# Designing a minibinder for a Mur ligase C-terminal domain

An exposed β-strand poses a double chemical problem: its backbone needs hydrogen-bond partners, while the side chains around it need a mix of greasy and polar neighbours. That was the problem facing a 68-residue minibinder against a Mur ligase C-terminal domain-containing protein from Acidobacteriota. All structures and binding effects here were predicted by computation, not measured.

Target sequence: MINDSYNSNPEALISMATTLIESSPGATRRIVIAGEMLELGEDASDIHRETGERIAAMDVDVIIGVRGFGRDLASGAADAGFADARFADDSEMAARILMDEIKPGDVVLVKGSRGVRTEIVTERLLEKYELVQTVST

Starting binder: RLVKVYFEVDGQEYEFEFREYYDEDTGYPIRLTKATVYKDEDGDLLFKFEFEDSEDDEKAYIFIKKAL

In silico complex, binder last:
């Protein structure tokens, strides 16, 4: 039971990448920023590589793996022939990359655990924006 | 299930649609919980959609950037 839950972490990322694609039919570019998946045990490297290969086959344009095994995710995508797979040492670097490159027409998925601090990407991106409206669901 | 989100910004309407996937063992492992629109100094819009994971410590964000 508990072991099954952390085998589903790659599926959550794949589901969110699917949601990214389905919600953005007019996108110019789709960017996936994926933080290292934690608590995967000794198979973590292989799981990250396989996940990267799976995302590489999806209709996305940029994959950025963040921290630790995020390198294996990026390498898995690149080895599968994906043109623009990158590794960022941490969320600060990923944030800098995104802030420098994001432009109208881009859609971006940011997913990661609190241990990877991927919320930094969100915080840095929003420093240059003013809040207009919030809707709760 | 299908979730729709609407914004009106400067007289323009924006509609977004997200499919939330159901898993019989975990329910909706990722659900859209919050949607926000921001504007930069050029007037370009950034829409932020926050998804909560049923495994509680992991969140996902989708950003959609549109020109003025």
């Amino acid at each position: 039971m508990i072991n099954d839950s952390y085998n589903s972490n790659p599926e959550a990322l794949i589901s969110m990448a699917t949601t990214l694609i389905e919600s953005s039919p007019g996108a110019t570019r789709r960017i996936v920023i994926a933080g290292e998946m934690l608590e995967l045990g000794e198979d973590a490297s292989d799981i990250h590589r396989e996940t990267g290969e799976r995302i590489a086959a999806m209709d996305v344009d940029v994959i950025i793996g963040v921290r630790g095994f995020g390198r294996d995710l990026a390498s898995g995508a690149a080895d599968a022939g994906f043109a623009d797979a990158r590794f960022a040492d941490d969320s600060e670097m990923a944030a800098r990359i995104l802030m420098d490159e994001i432009k109208p027409g881009d859609v971006v998925l940011v997913k990661g655990s609190r241990g990877v601090r991927t919320e930094i990407v969100t915080e840095r991106l929003l420093e240059k924006y003013e809040l207009v409206q919030t809707v709760s669901t | 299930r299908l979730v729709k989100v609407y914004f009106e910004v400067d007289g323009q309407e924006y509609e977004f649609e997200f499919r939330e996937y159901y898993d019989e063992d975990t329910g909706y492992p990722i659900r859209l919980t919050k949607a926000t629109v921001y504007k930069d100094e050029d007037g370009d819009l950034l829409f932020k959609f926050e998804f909560e994971d049923s495994e509680d410590d992991e969140k996902a964000y989708i950003f959609i950037k549109k020109a003025l």

The binder's strand 3 paired with target residues 130 to 137, and its strand 5 with target residues 105 to 110. Each mutant was made from the best design so far, the current lead, and compared with it.

## Strand 3 and the loop before strand 5

The binder with glutamate 55 to lysine was predicted to match the current lead. Neither side chain held a steady contact with the target, which probably explained why reversing the charge mattered so little. The starting design stayed.

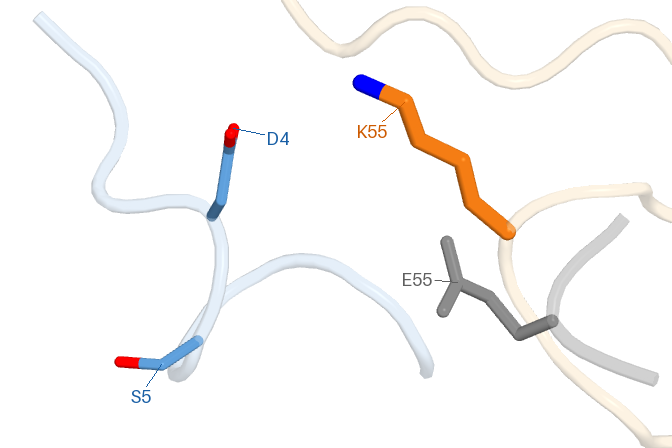
Glutamate 55 to lysine with target Asp4 and Ser5, showing the old side chain in gray, the new one in orange and target residues in blue. Only one of the repeated predictions is pictured each time, with dashes for its possible hydrogen bonds; a bond that most other predictions lack is treated as absent in the text.

With lysine 34 to arginine and alanine 35 to leucine, the modelled interface was likely worse than the current lead's. Both positions kept their contacts, with target Thr134 and Val135 respectively, but binder Val9, Leu32 and Thr36 lost packing along that strand. Added bulk may have disturbed the fit, though neither swap was isolated.

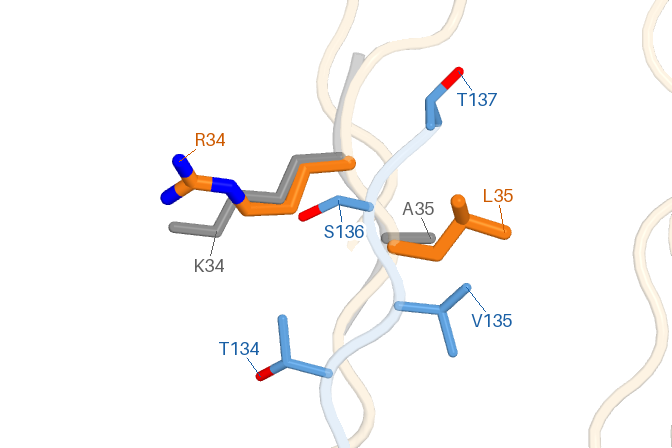
Lysine 34 to arginine and alanine 35 to leucine, with target Thr134 through Thr137.

Introducing aspartate 56 to asparagine was predicted to raise binding, and this mutant became the current lead. The aspartate had no stable partner, whereas the asparagine rested against target Ser8 and Asn9. Binder Asp53 also gained packing against target Lys111, and binder Asp57 a backbone hydrogen bond to target Arg114. A neutral amide, able to donate and accept hydrogen bonds, plausibly suited this polar patch better than a carboxylate.

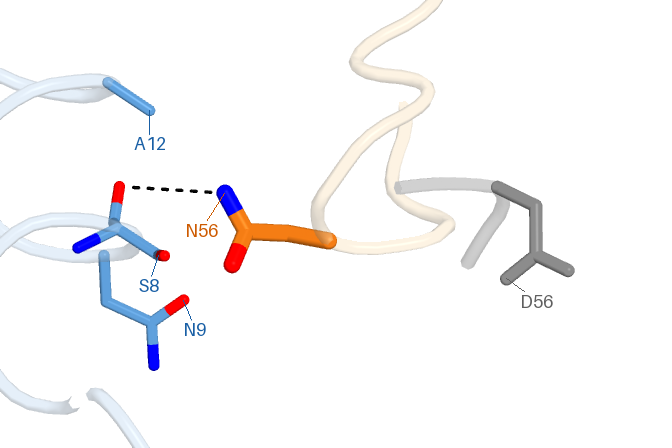
Aspartate 56 to asparagine, with the old binder overlaid on the new pose beside target Ser8, Asn9 and Ala12.

Placed in this new lead, alanine 35 to tryptophan gave a predicted affinity that was conserved. The indole found no lasting partner, the backbone bond to target Val135 disappeared, and binder Leu32 let go of target Thr137. Binder Lys39 gained packing against target Val132, but the contacts did not fully explain the tolerance. Alanine stayed.

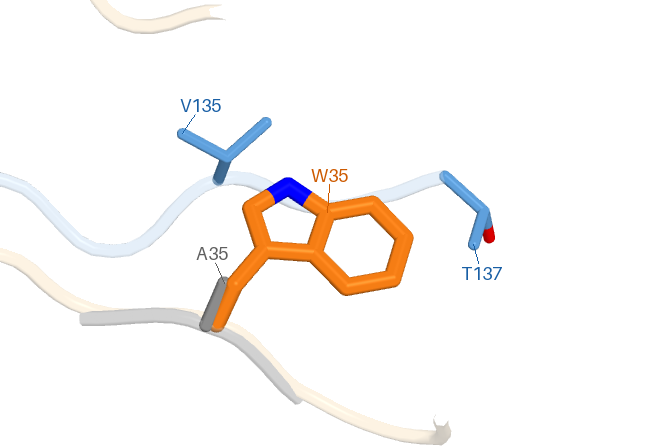
Alanine 35 to tryptophan, with target Val135 and Thr137.

## Target Lys111 and the paired strands

There was reason to expect that aspartate 53 to histidine with alanine 60 to glutamate made binding weaker. Binder Asp53 had formed a salt bridge with target Lys111, while histidine only grazed target Ala12. Binder Glu60 made its own bridge to that lysine, but also lay against target Met16, as the alanine had. A charge beside that greasy side chain may have been costly, although either swap could have been responsible.

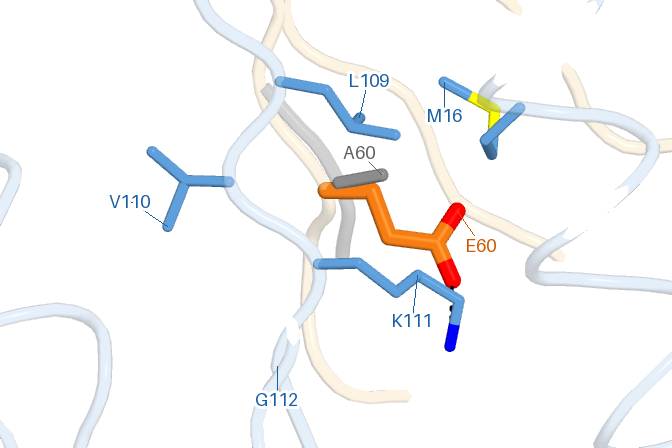
Alanine 60 to glutamate, with target Met16 and Lys111.

The binder with alanine 35 to histidine was computed to be level with the current lead, and was not adopted. Histidine kept the backbone bond to target Val135 and added packing there, while binder Phe7 lost its contacts with target Gln133 and Val135. The gain and losses may have cancelled.

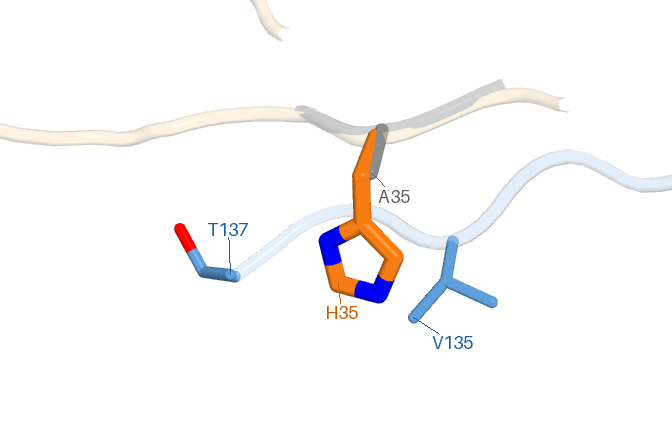
Alanine 35 to histidine, with target Val135 and Thr137.

For phenylalanine 18 to threonine with glutamate 58 to asparagine, the predicted interface was likely poorer than the current lead's. The ring had leaned on target Ser23, which threonine scarcely reached. Binder Asn58 bonded to the backbone of target Arg114, but gave up the glutamate's salt bridge to target Lys111 and hydrogen bond to target Ser113. Lost bulk, lost charge or both could have accounted for the drop.

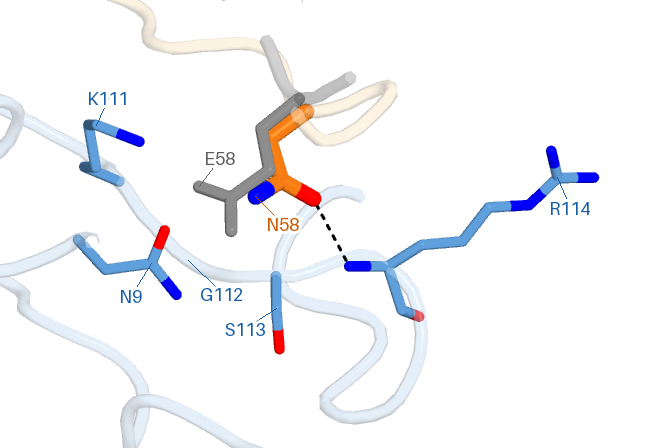
Glutamate 58 to asparagine, with target Lys111, Ser113 and Arg114.

Introducing lysine 39 to arginine together with glutamate 55 to lysine was expected to raise binding, and both swaps were carried forward. Binder Arg39 kept the backbone bond to target Glu130. Binder Lys55 settled against target Ser8, which the glutamate had only brushed, and new hydrogen bonds joined binder Asn56 to target Ser8 and binder Glu58 to target Asn9. The swap at 55 had made no difference earlier, so perhaps it needed Asn56 to position the loop. The arginine was never tested alone, however, and could have contributed.

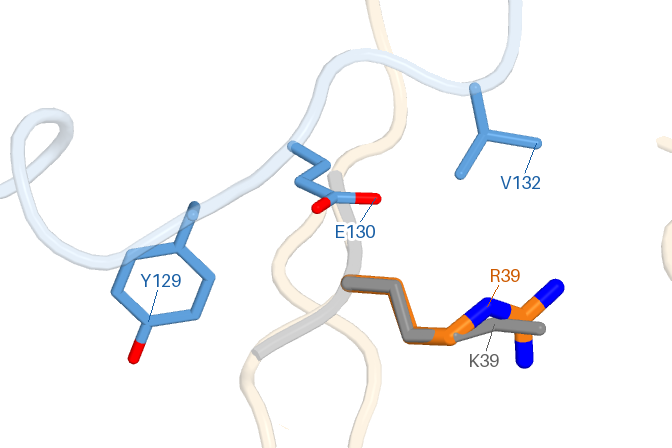
Lysine 39 to arginine, with target Tyr129, Glu130 and Val132.

## Along strand 5

Introduced together, phenylalanine 63 to leucine and lysine 65 to leucine left the predicted affinity about the same, so the current lead stood. Both kept their backbone pairing. Binder Leu63 lost the ring's contacts with target Val110 and Leu125, and binder Leu65 replaced a hydrogen bond to target Tyr129 with packing. New contacts elsewhere, including binder Leu46 against target Leu126, may have compensated.

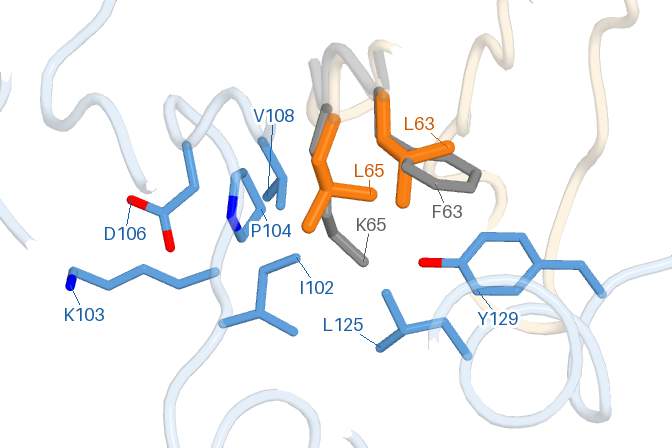
Phenylalanine 63 to leucine and lysine 65 to leucine, with target Pro104, Val108, Leu125 and Tyr129.

Phenylalanine 18 to isoleucine with lysine 65 to leucine could be expected to make binding weaker. Isoleucine made only glancing contact with target Thr19 and Ser23, where the ring had packed. Binder Leu65 still touched target Ile102, but lost the packing against target Lys103 and Pro104 and the bond to target Tyr129. Both shorter side chains seemed to cover less of the target.

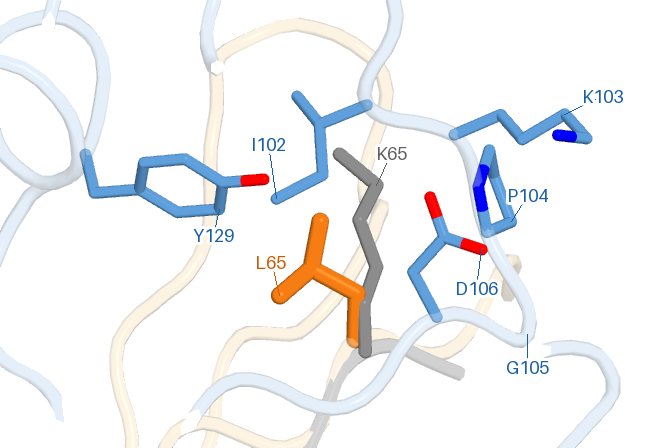
Lysine 65 to leucine, with target Ile102 through Asp106 and Tyr129.

The binder with lysine 65 to leucine alone was predicted to underperform the current lead. Leucine kept the backbone bonds and the packing along target Ile102 to Pro104, and it touched target Tyr129 but could not hydrogen-bond to it. Binder Glu58 also lost its bond to target Ser113. This suggested that lysine's amine was useful, though the contacts did not settle why its loss had been tolerated alongside binder Leu63.

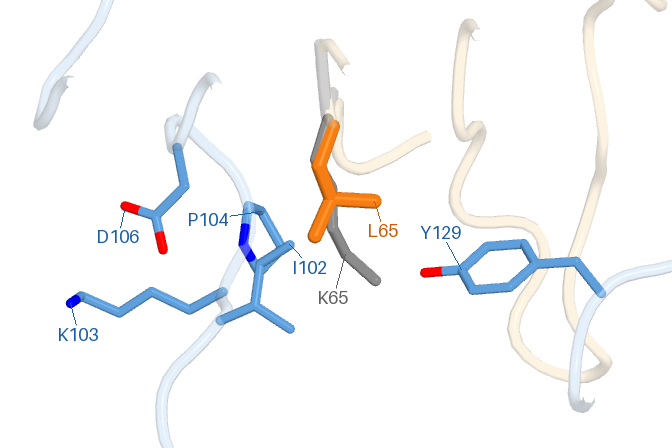
Lysine 65 to leucine, with target Ile102, Lys103, Pro104 and Tyr129.

With alanine 60 to threonine, the computed interface was likely worse than the current lead's. Threonine kept the packing against target Met16 and Lys111 and added a hydrogen bond to that lysine. However, binder Asp53 lost its packing there, and binder Lys55 and Asn56 each lost a contact with target Ser8. The larger side chain may have unsettled a polar network worth more than the bond it added.

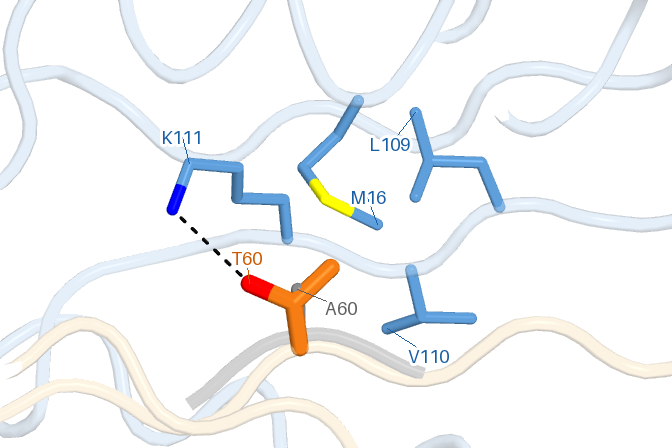
Alanine 60 to threonine, with target Met16, Leu109, Val110 and Lys111.

Introducing alanine 67 to serine was predicted to leave binding intact. Both small residues sat against target Pro104 from just beyond strand 5, and the hydroxyl gained no bond to the target. The current lead was unchanged.

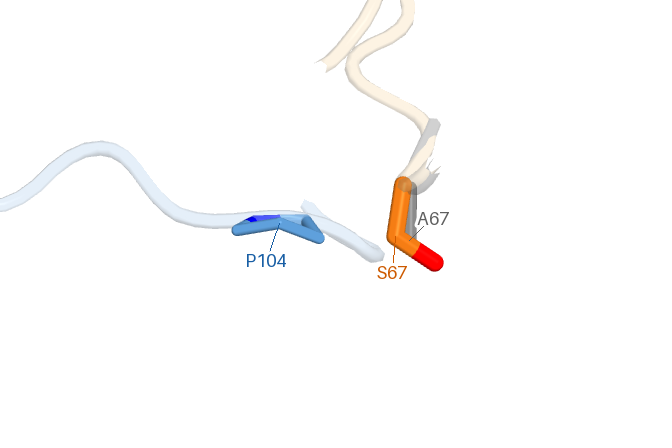
Alanine 67 to serine, with target Pro104.

## The polar edges and the hydrophobic centre

Built into the binder, threonine 36 to arginine and glutamate 41 to aspartate gave a modelled affinity that was conserved. Arginine retained packing against target Thr134, added a hydrogen bond to it and reached target Leu131. Either acid at binder position 41 merely skimmed target Lys128. The extra contacts brought no evident benefit, and neither swap was kept.

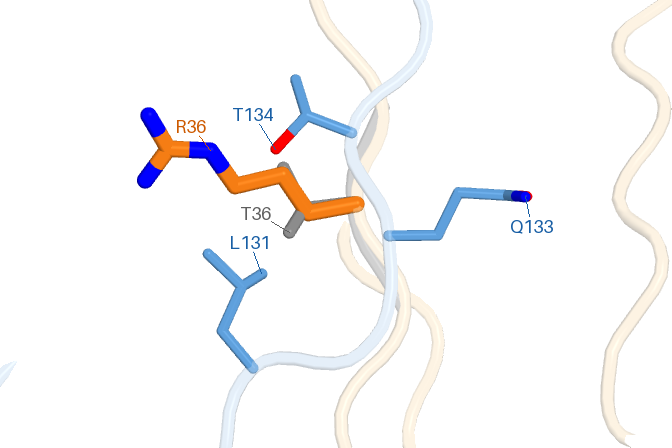
Threonine 36 to arginine, with target Leu131, Gln133 and Thr134.

There was reason to expect that asparagine 56 to valine made binding weaker. The asparagine had hydrogen-bonded to the backbone of target Ser8 and Asn9 and to the serine's side chain, whereas valine hardly met either residue. Like the original aspartate, valine had no side-chain donor, which supported the idea that the amide anchored this loop.

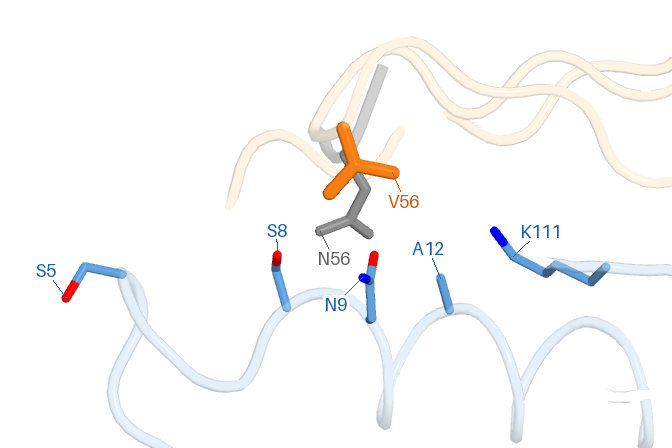
Asparagine 56 to valine, with target Ser8, Asn9 and Ala12.

The binder with phenylalanine 63 to leucine alone was predicted to match the current lead. Leucine held on to target Val108 and Thr122 but no longer reached target Val110 or Leu125. Binder Tyr61 picked up packing against target Val110, Glu119 and Thr122, possibly making up the difference. Phenylalanine stayed.

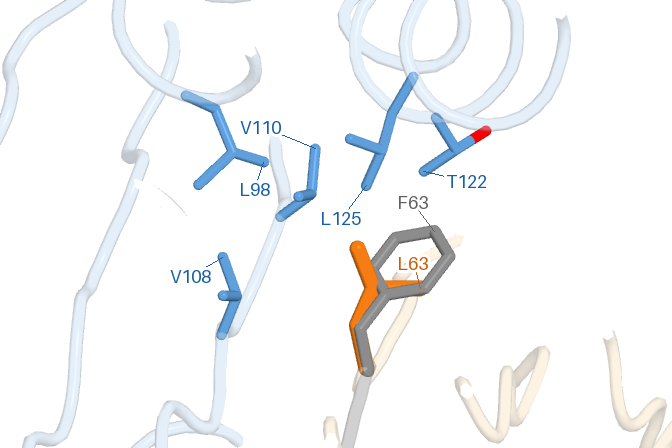
Phenylalanine 63 to leucine, with target Val108, Val110, Thr122 and Leu125.

## What this target wants from a binder

The best design overall carried lysine 39 to arginine, glutamate 55 to lysine and aspartate 56 to asparagine. It was predicted to bind better than the start, and its interface was modelled with confidence.

Final binder: RLVKVYFEVDGQEYEFEFREYYDEDTGYPIRLTKATVYRDEDGDLLFKFEFEDSKNDEKAYIFIKKAL

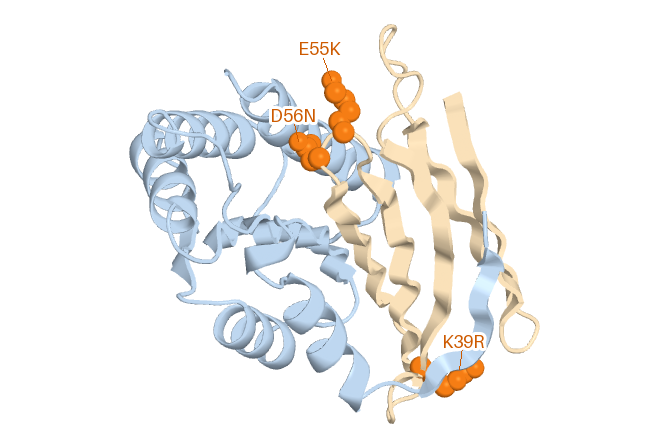
The final complex, with the target in pale blue, the binder in pale orange and the side chains changed from the start as orange spheres.

The predictions favored a binder that paired strands 3 and 5 with the target backbone and covered the helix around target Met16 with hydrophobic side chains. Binder Ile30, Phe51 and Ile62 supplied that cover, though they were never varied. The clearest preference was for an amide at binder position 56, facing target Ser8 and Asn9. Binder Arg39 and Lys55 were supported only as a pair.

The models also favored a small alanine at binder position 60 and, at least alongside Phe63, a lysine at 65 reaching target Tyr129. Acids at binder positions 53 and 58 around target Lys111, and an aromatic ring at binder position 18, looked worth keeping, although that evidence came from double swaps. Binder position 63 accepted phenylalanine or leucine, while the swaps at 35, 36, 41 and 67 offered no predicted gain.

The changes to avoid, by these predictions, were removing the amide at 56, putting a larger polar residue at 60, and adding a local hydrogen bond or salt bridge at the expense of the surrounding polar network.